# Mutational analysis of a minibinder against a radical SAM core domain-containing protein

The target was a radical SAM core domain-containing protein from the Microgenomates group, possibly a single domain of it.

Target sequence: MPVQSGSNRTLSRMNRGYTWQDYLQVVNQLRQKIPGVTLGTDIIVGFPGETERDFAATVALAKKVKWQVAFVARYSPRPGTASYRFYPDNVSAVVKKQRWQILENLINQPHLVHRPKVIK

Starting minibinder: PDFIAAARRFSPSERRFLAESLRLFRRGIENGGDFDVDMDILDRLRAENGVSEEQFERVMSLYFAFTYAFMNGEGVDFEEFFREVENN

In silico complex, binder last:
Amino acid sequence: MPVQSGSNRTLSRMNRGYTWQDYLQVVNQLRQKIPGVTLGTDIIVGFPGETERDFAATVALAKKVKWQVAFVARYSPRPGTASYRFYPDNVSAVVKKQRWQILENLINQPHLVHRPKVIK
Amino acid sequence: PDFIAAARRFSPSERRFLAESLRLFRRGIENGGDFDVDMDILDRLRAENGVSEEQFERVMSLYFAFTYAFMNGEGVDFEEFFREVENN
Repeated sequence: MPVQSGSNRTLSRMNRGYTWQDYLQVVNQLRQKIPGVTLGTDIIVGFPGETERDFAATVALAKKVKWQVAFVARYSPRPGTASYRFYPDNVSAVVKKQRWQILENLINQPHLVHRPKVIK
Repeated sequence: PDFIAAARRFSPSERRFLAESLRLFRRGIENGGDFDVDMDILDRLRAENGVSEEQFERVMSLYFAFTYAFMNGEGVDFEEFFREVENN
């Protein structure tokens, strides 16, 4: 069940017709109807103009939804798309990799994340 | 570069906001092994510390870079960094 971003600003810039609240409502209704359903999603990081605030909103949504799996993609400009025509690819490769890895660890590989019981 | 050096360039307001954000991260890790991000709390912390949107972006950039390095086991010392952020 693709979400793409947890930021309403980023969703609007992607021309999506829904908010993260709309998405979460669908998730909640689905889980009420089918208790224990496993959910997967698709997420894009580094969409043009994505800020740290926008990315933090995606992380916050991931913590609310608790997807079992996500396909996290780093934005790549593609000739012929609207985003390519109207937005410069202005999120650095370093930032895209960091955002990708944060979500990959958070959603797909929680066992690989350093988890001390007490931070020393 | 060096996380401590980066934090030292922040204003007192930016450092207070970063310290509060790191406290939330620490609490989340200690309570269940997950770091905690809540947009309503972050917005309240930003406002309480007088942090502009431009400053929020700089602080959160460092926040994510540091917490990523820590969670990925890259040998960074959380308590050393936290003390440097809190002091001054």

All structures and binding outcomes here were predicted by computation, and none was measured experimentally.

## Round 1: G33K+E53S

The predicted effect of G33K+E53S was strongly negative. In the starting design, binder Glu53 on helix 4 packed against target Arg53 and formed a salt bridge with it, while loop residue Gly33 made no stable contact. The variant could not be placed reliably on the target. Serine cannot supply that charge pair, a plausible cause, although the new lysine may also have contributed.

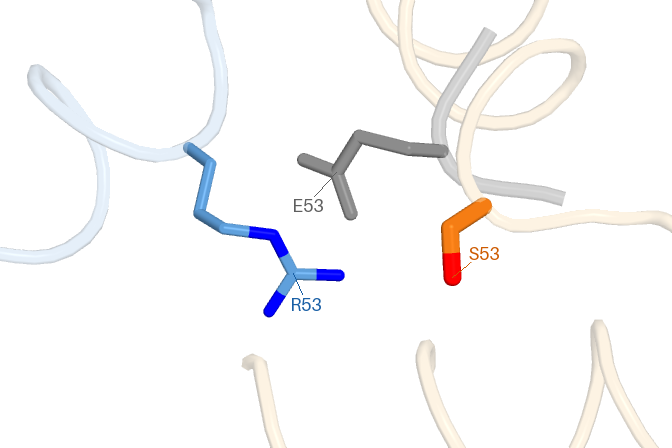
E53S beside target Arg53, with the old side chain in gray, the new one in orange and the target in blue. Only one of the repeated predictions is pictured each time, with dashes for its possible hydrogen bonds; a bond that most other predictions lack is treated as absent in the text.

## Round 2: D34Y+M71Y

D34Y+M71Y was expected to be a much weaker binder than the starting design. Binder Asp34, in the loop, had only grazed target Lys63, and Met71 on helix 4 had rested against target Val113. No dependable binding mode emerged. Either bulky tyrosine may have been hard to accommodate.

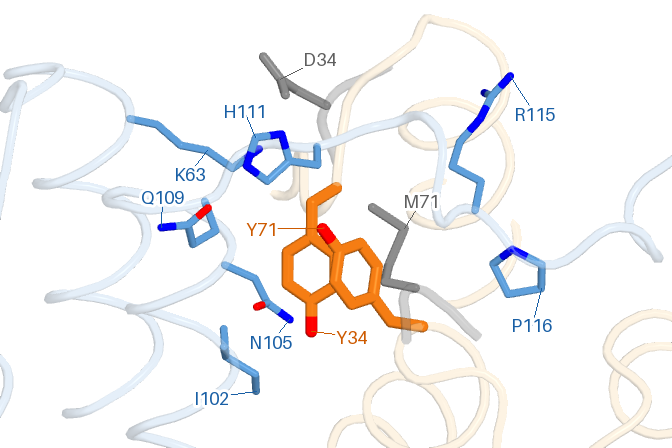
D34Y+M71Y with target residues including Lys63, Ile102, Asn105 and Pro116.

## Round 3: E79N

E79N left predicted binding essentially unchanged and was not kept. Binder Glu79 on helix 5 had packed against target Ile119 and Lys120, whereas the shorter, neutral asparagine only brushed Val118 and Ile119. This contact with the target's tail appeared to contribute little.

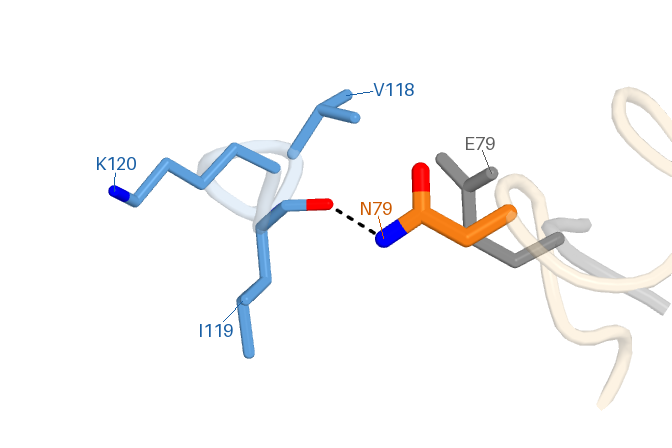
E79N near target Val118, Ile119 and Lys120.

## Round 4: E53R+F78H

For E53R+F78H, the predicted effect was sharply negative, and the model found no convincing complex. Arginine replaced the binder's salt-bridging Glu53 with a charge that would repel target Arg53. Histidine put a more polar ring on helix 5, where Phe78 had contacted target Ile119. The two effects could not be separated.

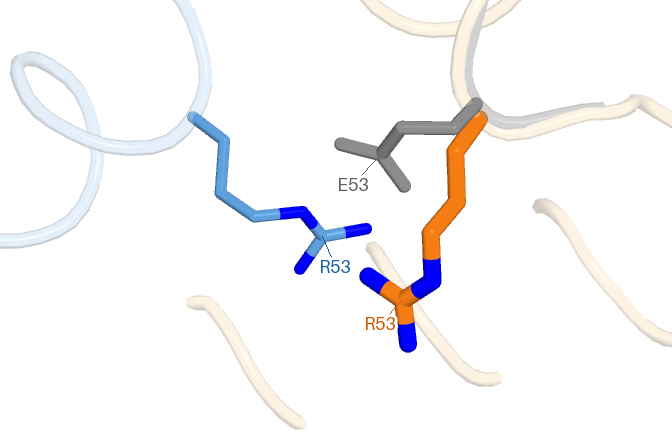
E53R near target Arg53, with the variant overlaid on the earlier design's pose.

## Round 5: G33E

G33E was expected to be a stronger binder and became the current lead. The new glutamate only skimmed target His114, but contacts shifted elsewhere. Binder Ile29 moved from target Pro116 to Val113, Met71 gained packing against target Ile102 and Asn105, and binder Arg26 and Phe70 lost their packing against target Ile119. The benefit may have been indirect, since replacing a flexible glycine can restrict a loop and alter how its neighbors sit.

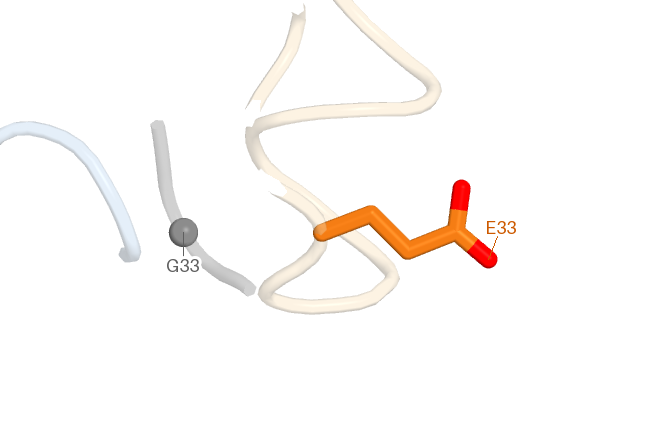
G33E with the old binder overlaid on the new pose and no target residue close enough to be drawn.

## Round 6: F70L+N72S

The predicted effect of F70L+N72S was neutral, so the current lead stood. On binder helix 4, Phe70 had lightly touched target Val113, Arg115 and Pro116, while leucine packed against Val118. Serine gave up the faint contacts of Asn72 with target Gln101 and Asn105. Binder Phe78 gained packing on target Ile119 and Met71 lost it on Leu106, changes that may have offset each other.

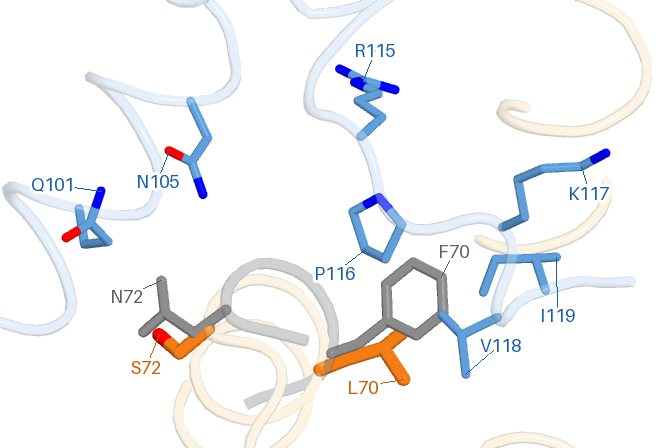
F70L+N72S with target residues including Gln101, Asn105, Pro116 and Val118.

## Round 7: I29V+F56Y

I29V+F56Y was expected to bind far more weakly than the current lead, and its position on the target was uncertain. Binder Ile29 on helix 2 had packed against target Val113 and His114, and Phe56 on helix 4 against target Arg53. Valine's shorter reach or tyrosine's added hydroxyl could have disturbed the fit.

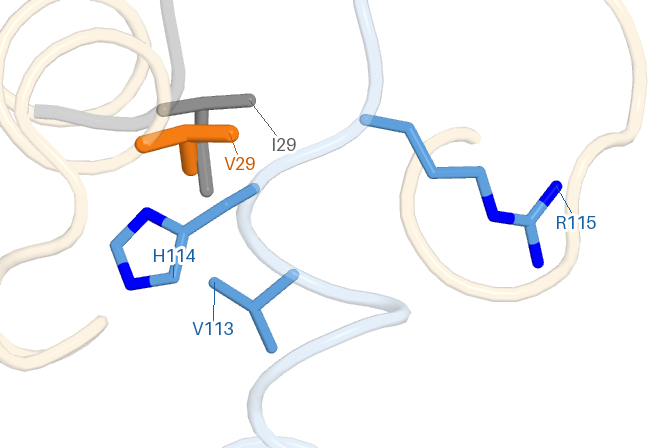
I29V near target Val113, His114 and Arg115, with the variant overlaid on the earlier design's pose.

## Round 8: D34N+E53D

D34N+E53D had a large negative predicted effect, leaving no credible binding mode. In the current lead, binder Asp34 formed a salt bridge with target Lys66, and Glu53 formed one with target Arg53. Asparagine removed the first charge, while aspartate kept the second on a shorter side chain. Reach may therefore matter as well as charge, though neither mutation was tested alone.

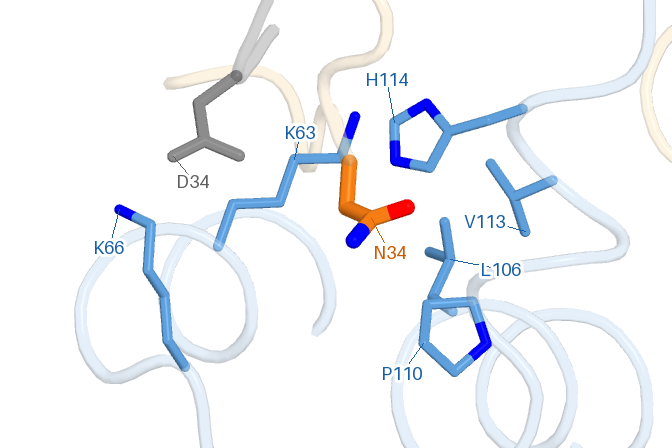
D34N near target Lys63, Lys66, Pro110 and Val113, with the variant overlaid on the earlier design's pose.

## Round 9: D34L+Y68L

With D34L+Y68L the predicted effect was positive, and both mutations entered the current lead. Binder Leu34 packed against target Pro110 in place of the aspartate's salt bridge to Lys66, which binder Glu33 took over. On helix 4, Leu68 retained the tyrosine's contacts with target Gln98, Gln101 and Ile102, and binder Asn72 gained a hydrogen bond to target Asn105. The loop seemed to acquire a nonpolar contact without sacrificing a charge pair, but the gain could not be assigned to either leucine. A charge at position 34 was evidently dispensable.

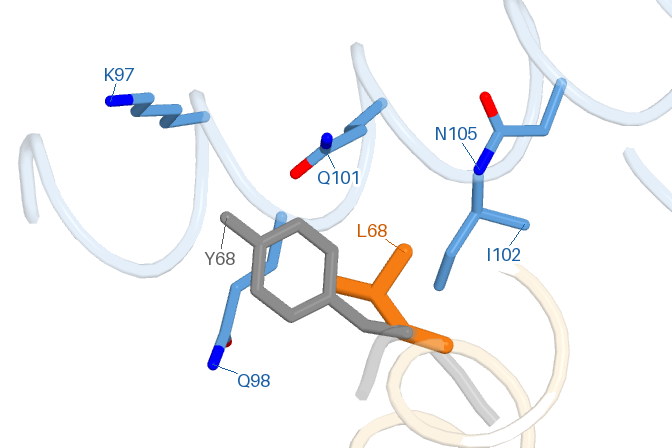
Y68L with target Lys97, Gln98, Gln101, Ile102 and Asn105.

## Round 10: F64Y

F64Y produced what was expected to be a much weaker binder, with no trustworthy placement on the target. Binder Phe64 on helix 4 had sat against a hydrophobic patch formed by target Phe55, Ala56 and Ile102. Tyrosine adds only a hydroxyl, suggesting that this patch lacked either the room or a hydrogen-bonding partner for it.

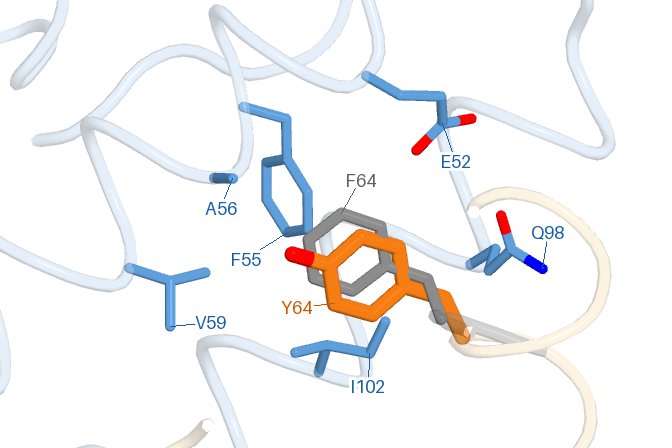
F64Y with target residues including Phe55, Ala56 and Ile102.

## Round 11: S61T+F64L

The predicted effect of S61T+F64L was also strongly negative, and no reliable complex formed in the model. Binder Ser61 had lain against target Glu52, one helical turn from Phe64. Leucine stays nonpolar but may have covered the Phe55, Ala56 and Ile102 patch less fully. Threonine, branched and less suited to helices, could have shared responsibility.

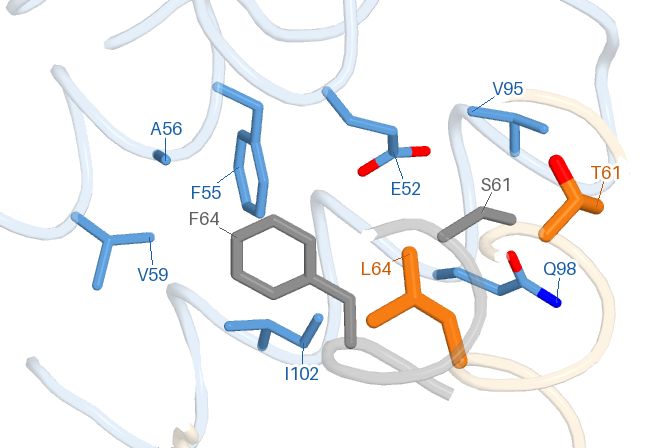
S61T+F64L with target residues including Glu52, Phe55, Ala56 and Ile102.

## Round 12: N72S

N72S was expected to be a stronger binder and replaced the current lead. Serine lost the asparagine's hydrogen bond to target Asn105 and remained only in marginal contact with it. Binder Leu34 gained a backbone hydrogen bond to target Lys63, and Val37 gained packing against target Ala56, while the binder's Glu33 salt bridge to Lys66 and Met71 packing on Asn105 disappeared. The smaller side chain may have let the binder settle differently. It had brought no gain alongside F70L in round 6, so its value probably depended on the surrounding sequence.

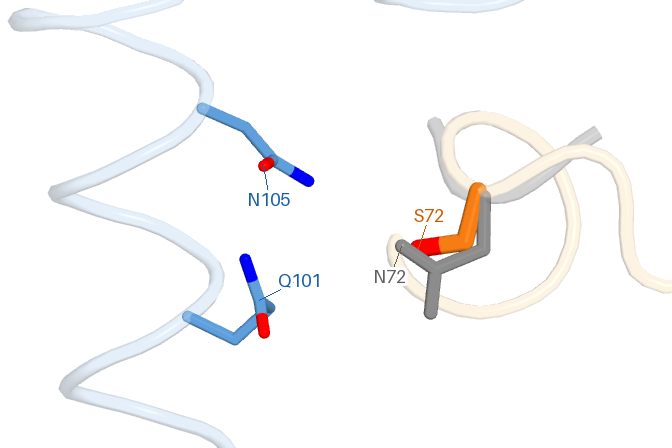
N72S near target Gln101 and Asn105.

## Round 13: F70L

F70L made no appreciable difference to predicted binding and was not carried forward. Leucine packed against target Pro116 just as binder Phe70 had, suggesting that this contact did not require an aromatic ring.

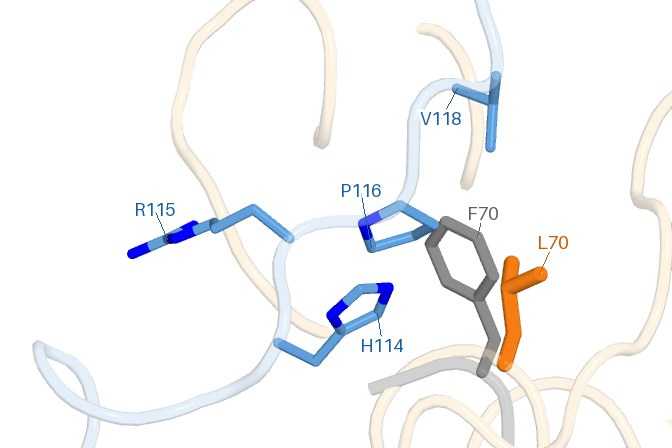
F70L with target His114, Arg115, Pro116 and Val118.

## Round 14: T67V+E79D

T67V+E79D was expected to be a weaker binder than the current lead. Neither threonine nor valine at binder position 67, on helix 4, held a contact with the target, and Asp79 lost the glutamate's packing against target Ile119. The two contacts gained in round 12 vanished, binder Phe35 shifted from target Ile102 to Val59, and Met71 regained target Asn105. Because shortening residue 79 had been tolerated in round 3, the rearranged loop seemed a likelier explanation, though which mutation caused it was unclear.

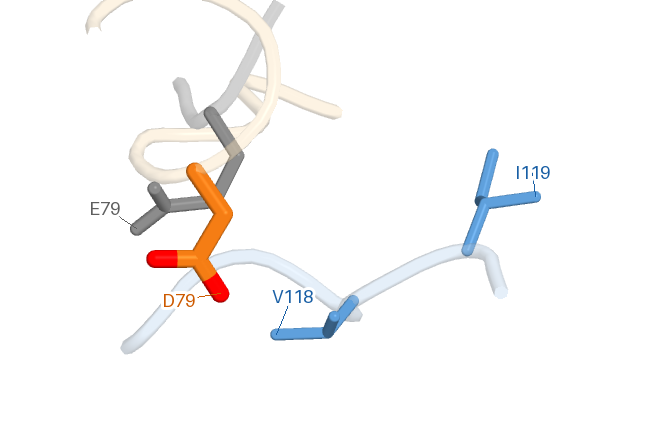
E79D near target Val118 and Ile119.

## Round 15: F56K

A strongly negative effect was predicted for F56K, which could not be positioned with confidence. Binder Phe56 had packed against target Arg53, and an aromatic face suits arginine's flat, charged group. Lysine removed that face and introduced a like charge, probably disrupting the contact.

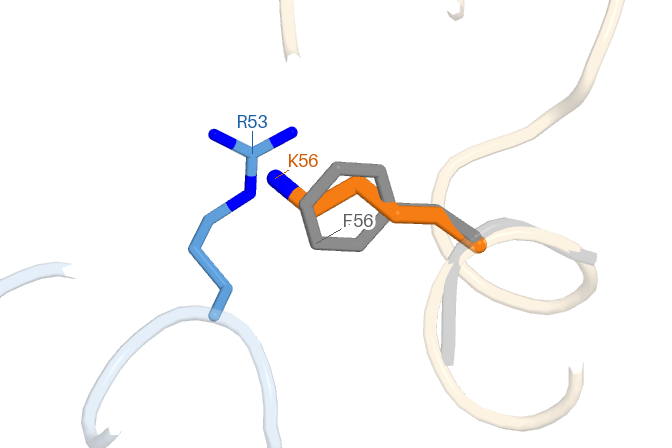
F56K near target Arg53, with the variant overlaid on the earlier design's pose.

## Round 16: G73V

G73V was expected to bind much more weakly than the current lead. Binder Gly73, in the loop after helix 4, had grazed target His114, and valine instead grazed Arg115. Binder Phe35 gained packing against target Val59, as did Met71 against Ile102 and Asn105. These contacts did not explain the decline. The loop may need a backbone shape that glycine adopts more easily than valine.

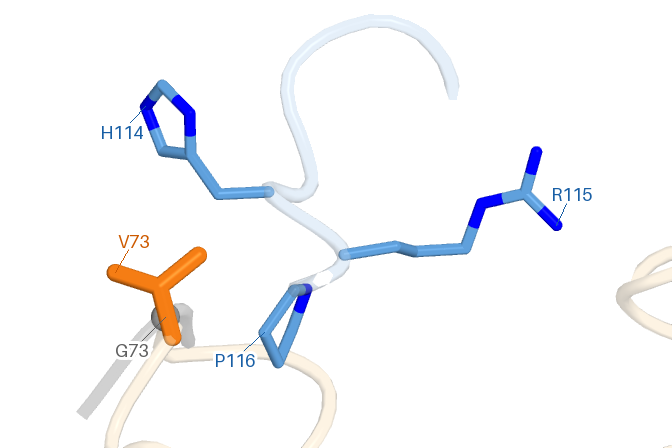
G73V near target His114, Arg115 and Pro116.

## The resulting design

The best design came from round 12 and carried G33E+D34L+Y68L+N72S. It was predicted to be a much stronger binder than the starting design, with a confidently modelled interface.

Final sequence: PDFIAAARRFSPSERRFLAESLRLFRRGIENGELFDVDMDILDRLRAENGVSEEQFERVMSLYFAFTLAFMSGEGVDFEEFFREVENN

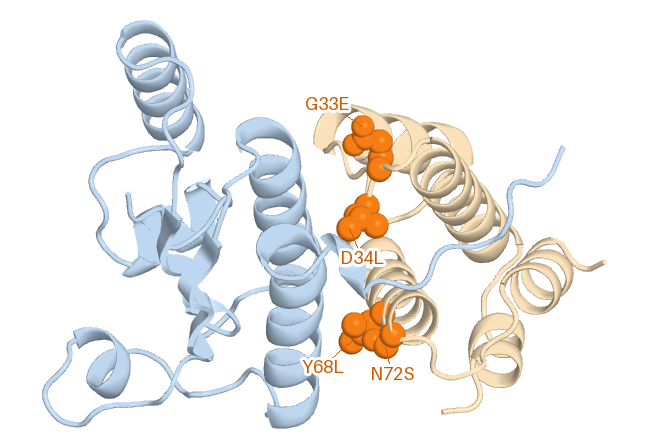
The whole final complex, with the target in pale blue, the binder in pale orange and side chains that differ from the start as orange spheres.

## What the predictions favored

The predictions favored acidic and aromatic partners around target Arg53. Binder Asp43 and Glu53 formed salt bridges with it, and Phe56 packed against it. Nearby, binder Glu57 hydrogen-bonded to the backbone of target Glu52 and Arg53. Lysine at position 56 was strongly disfavored, as was every variant that replaced Glu53, though each of those carried a second mutation.

Nonpolar side chains covered much of the remaining site. Binder Phe64 met target Phe55, Ala56 and Ile102, where even an added hydroxyl was disfavored. Binder Val37 and Met39 covered the surface around target Ala56 and Ala60, Phe35 and Leu68 met Ile102, and Met71 met Val113.

In the binder's loop, the preferred design paired Glu33, finally salt-bridged to target Lys63, with Leu34 against target Leu106, Pro110 and Val113. After Leu68, the predictions favored small residues, with serine at 72 and glycine rather than valine at 73. Contacts with the target's tail were more forgiving, tolerating leucine at binder position 70 and asparagine at 79.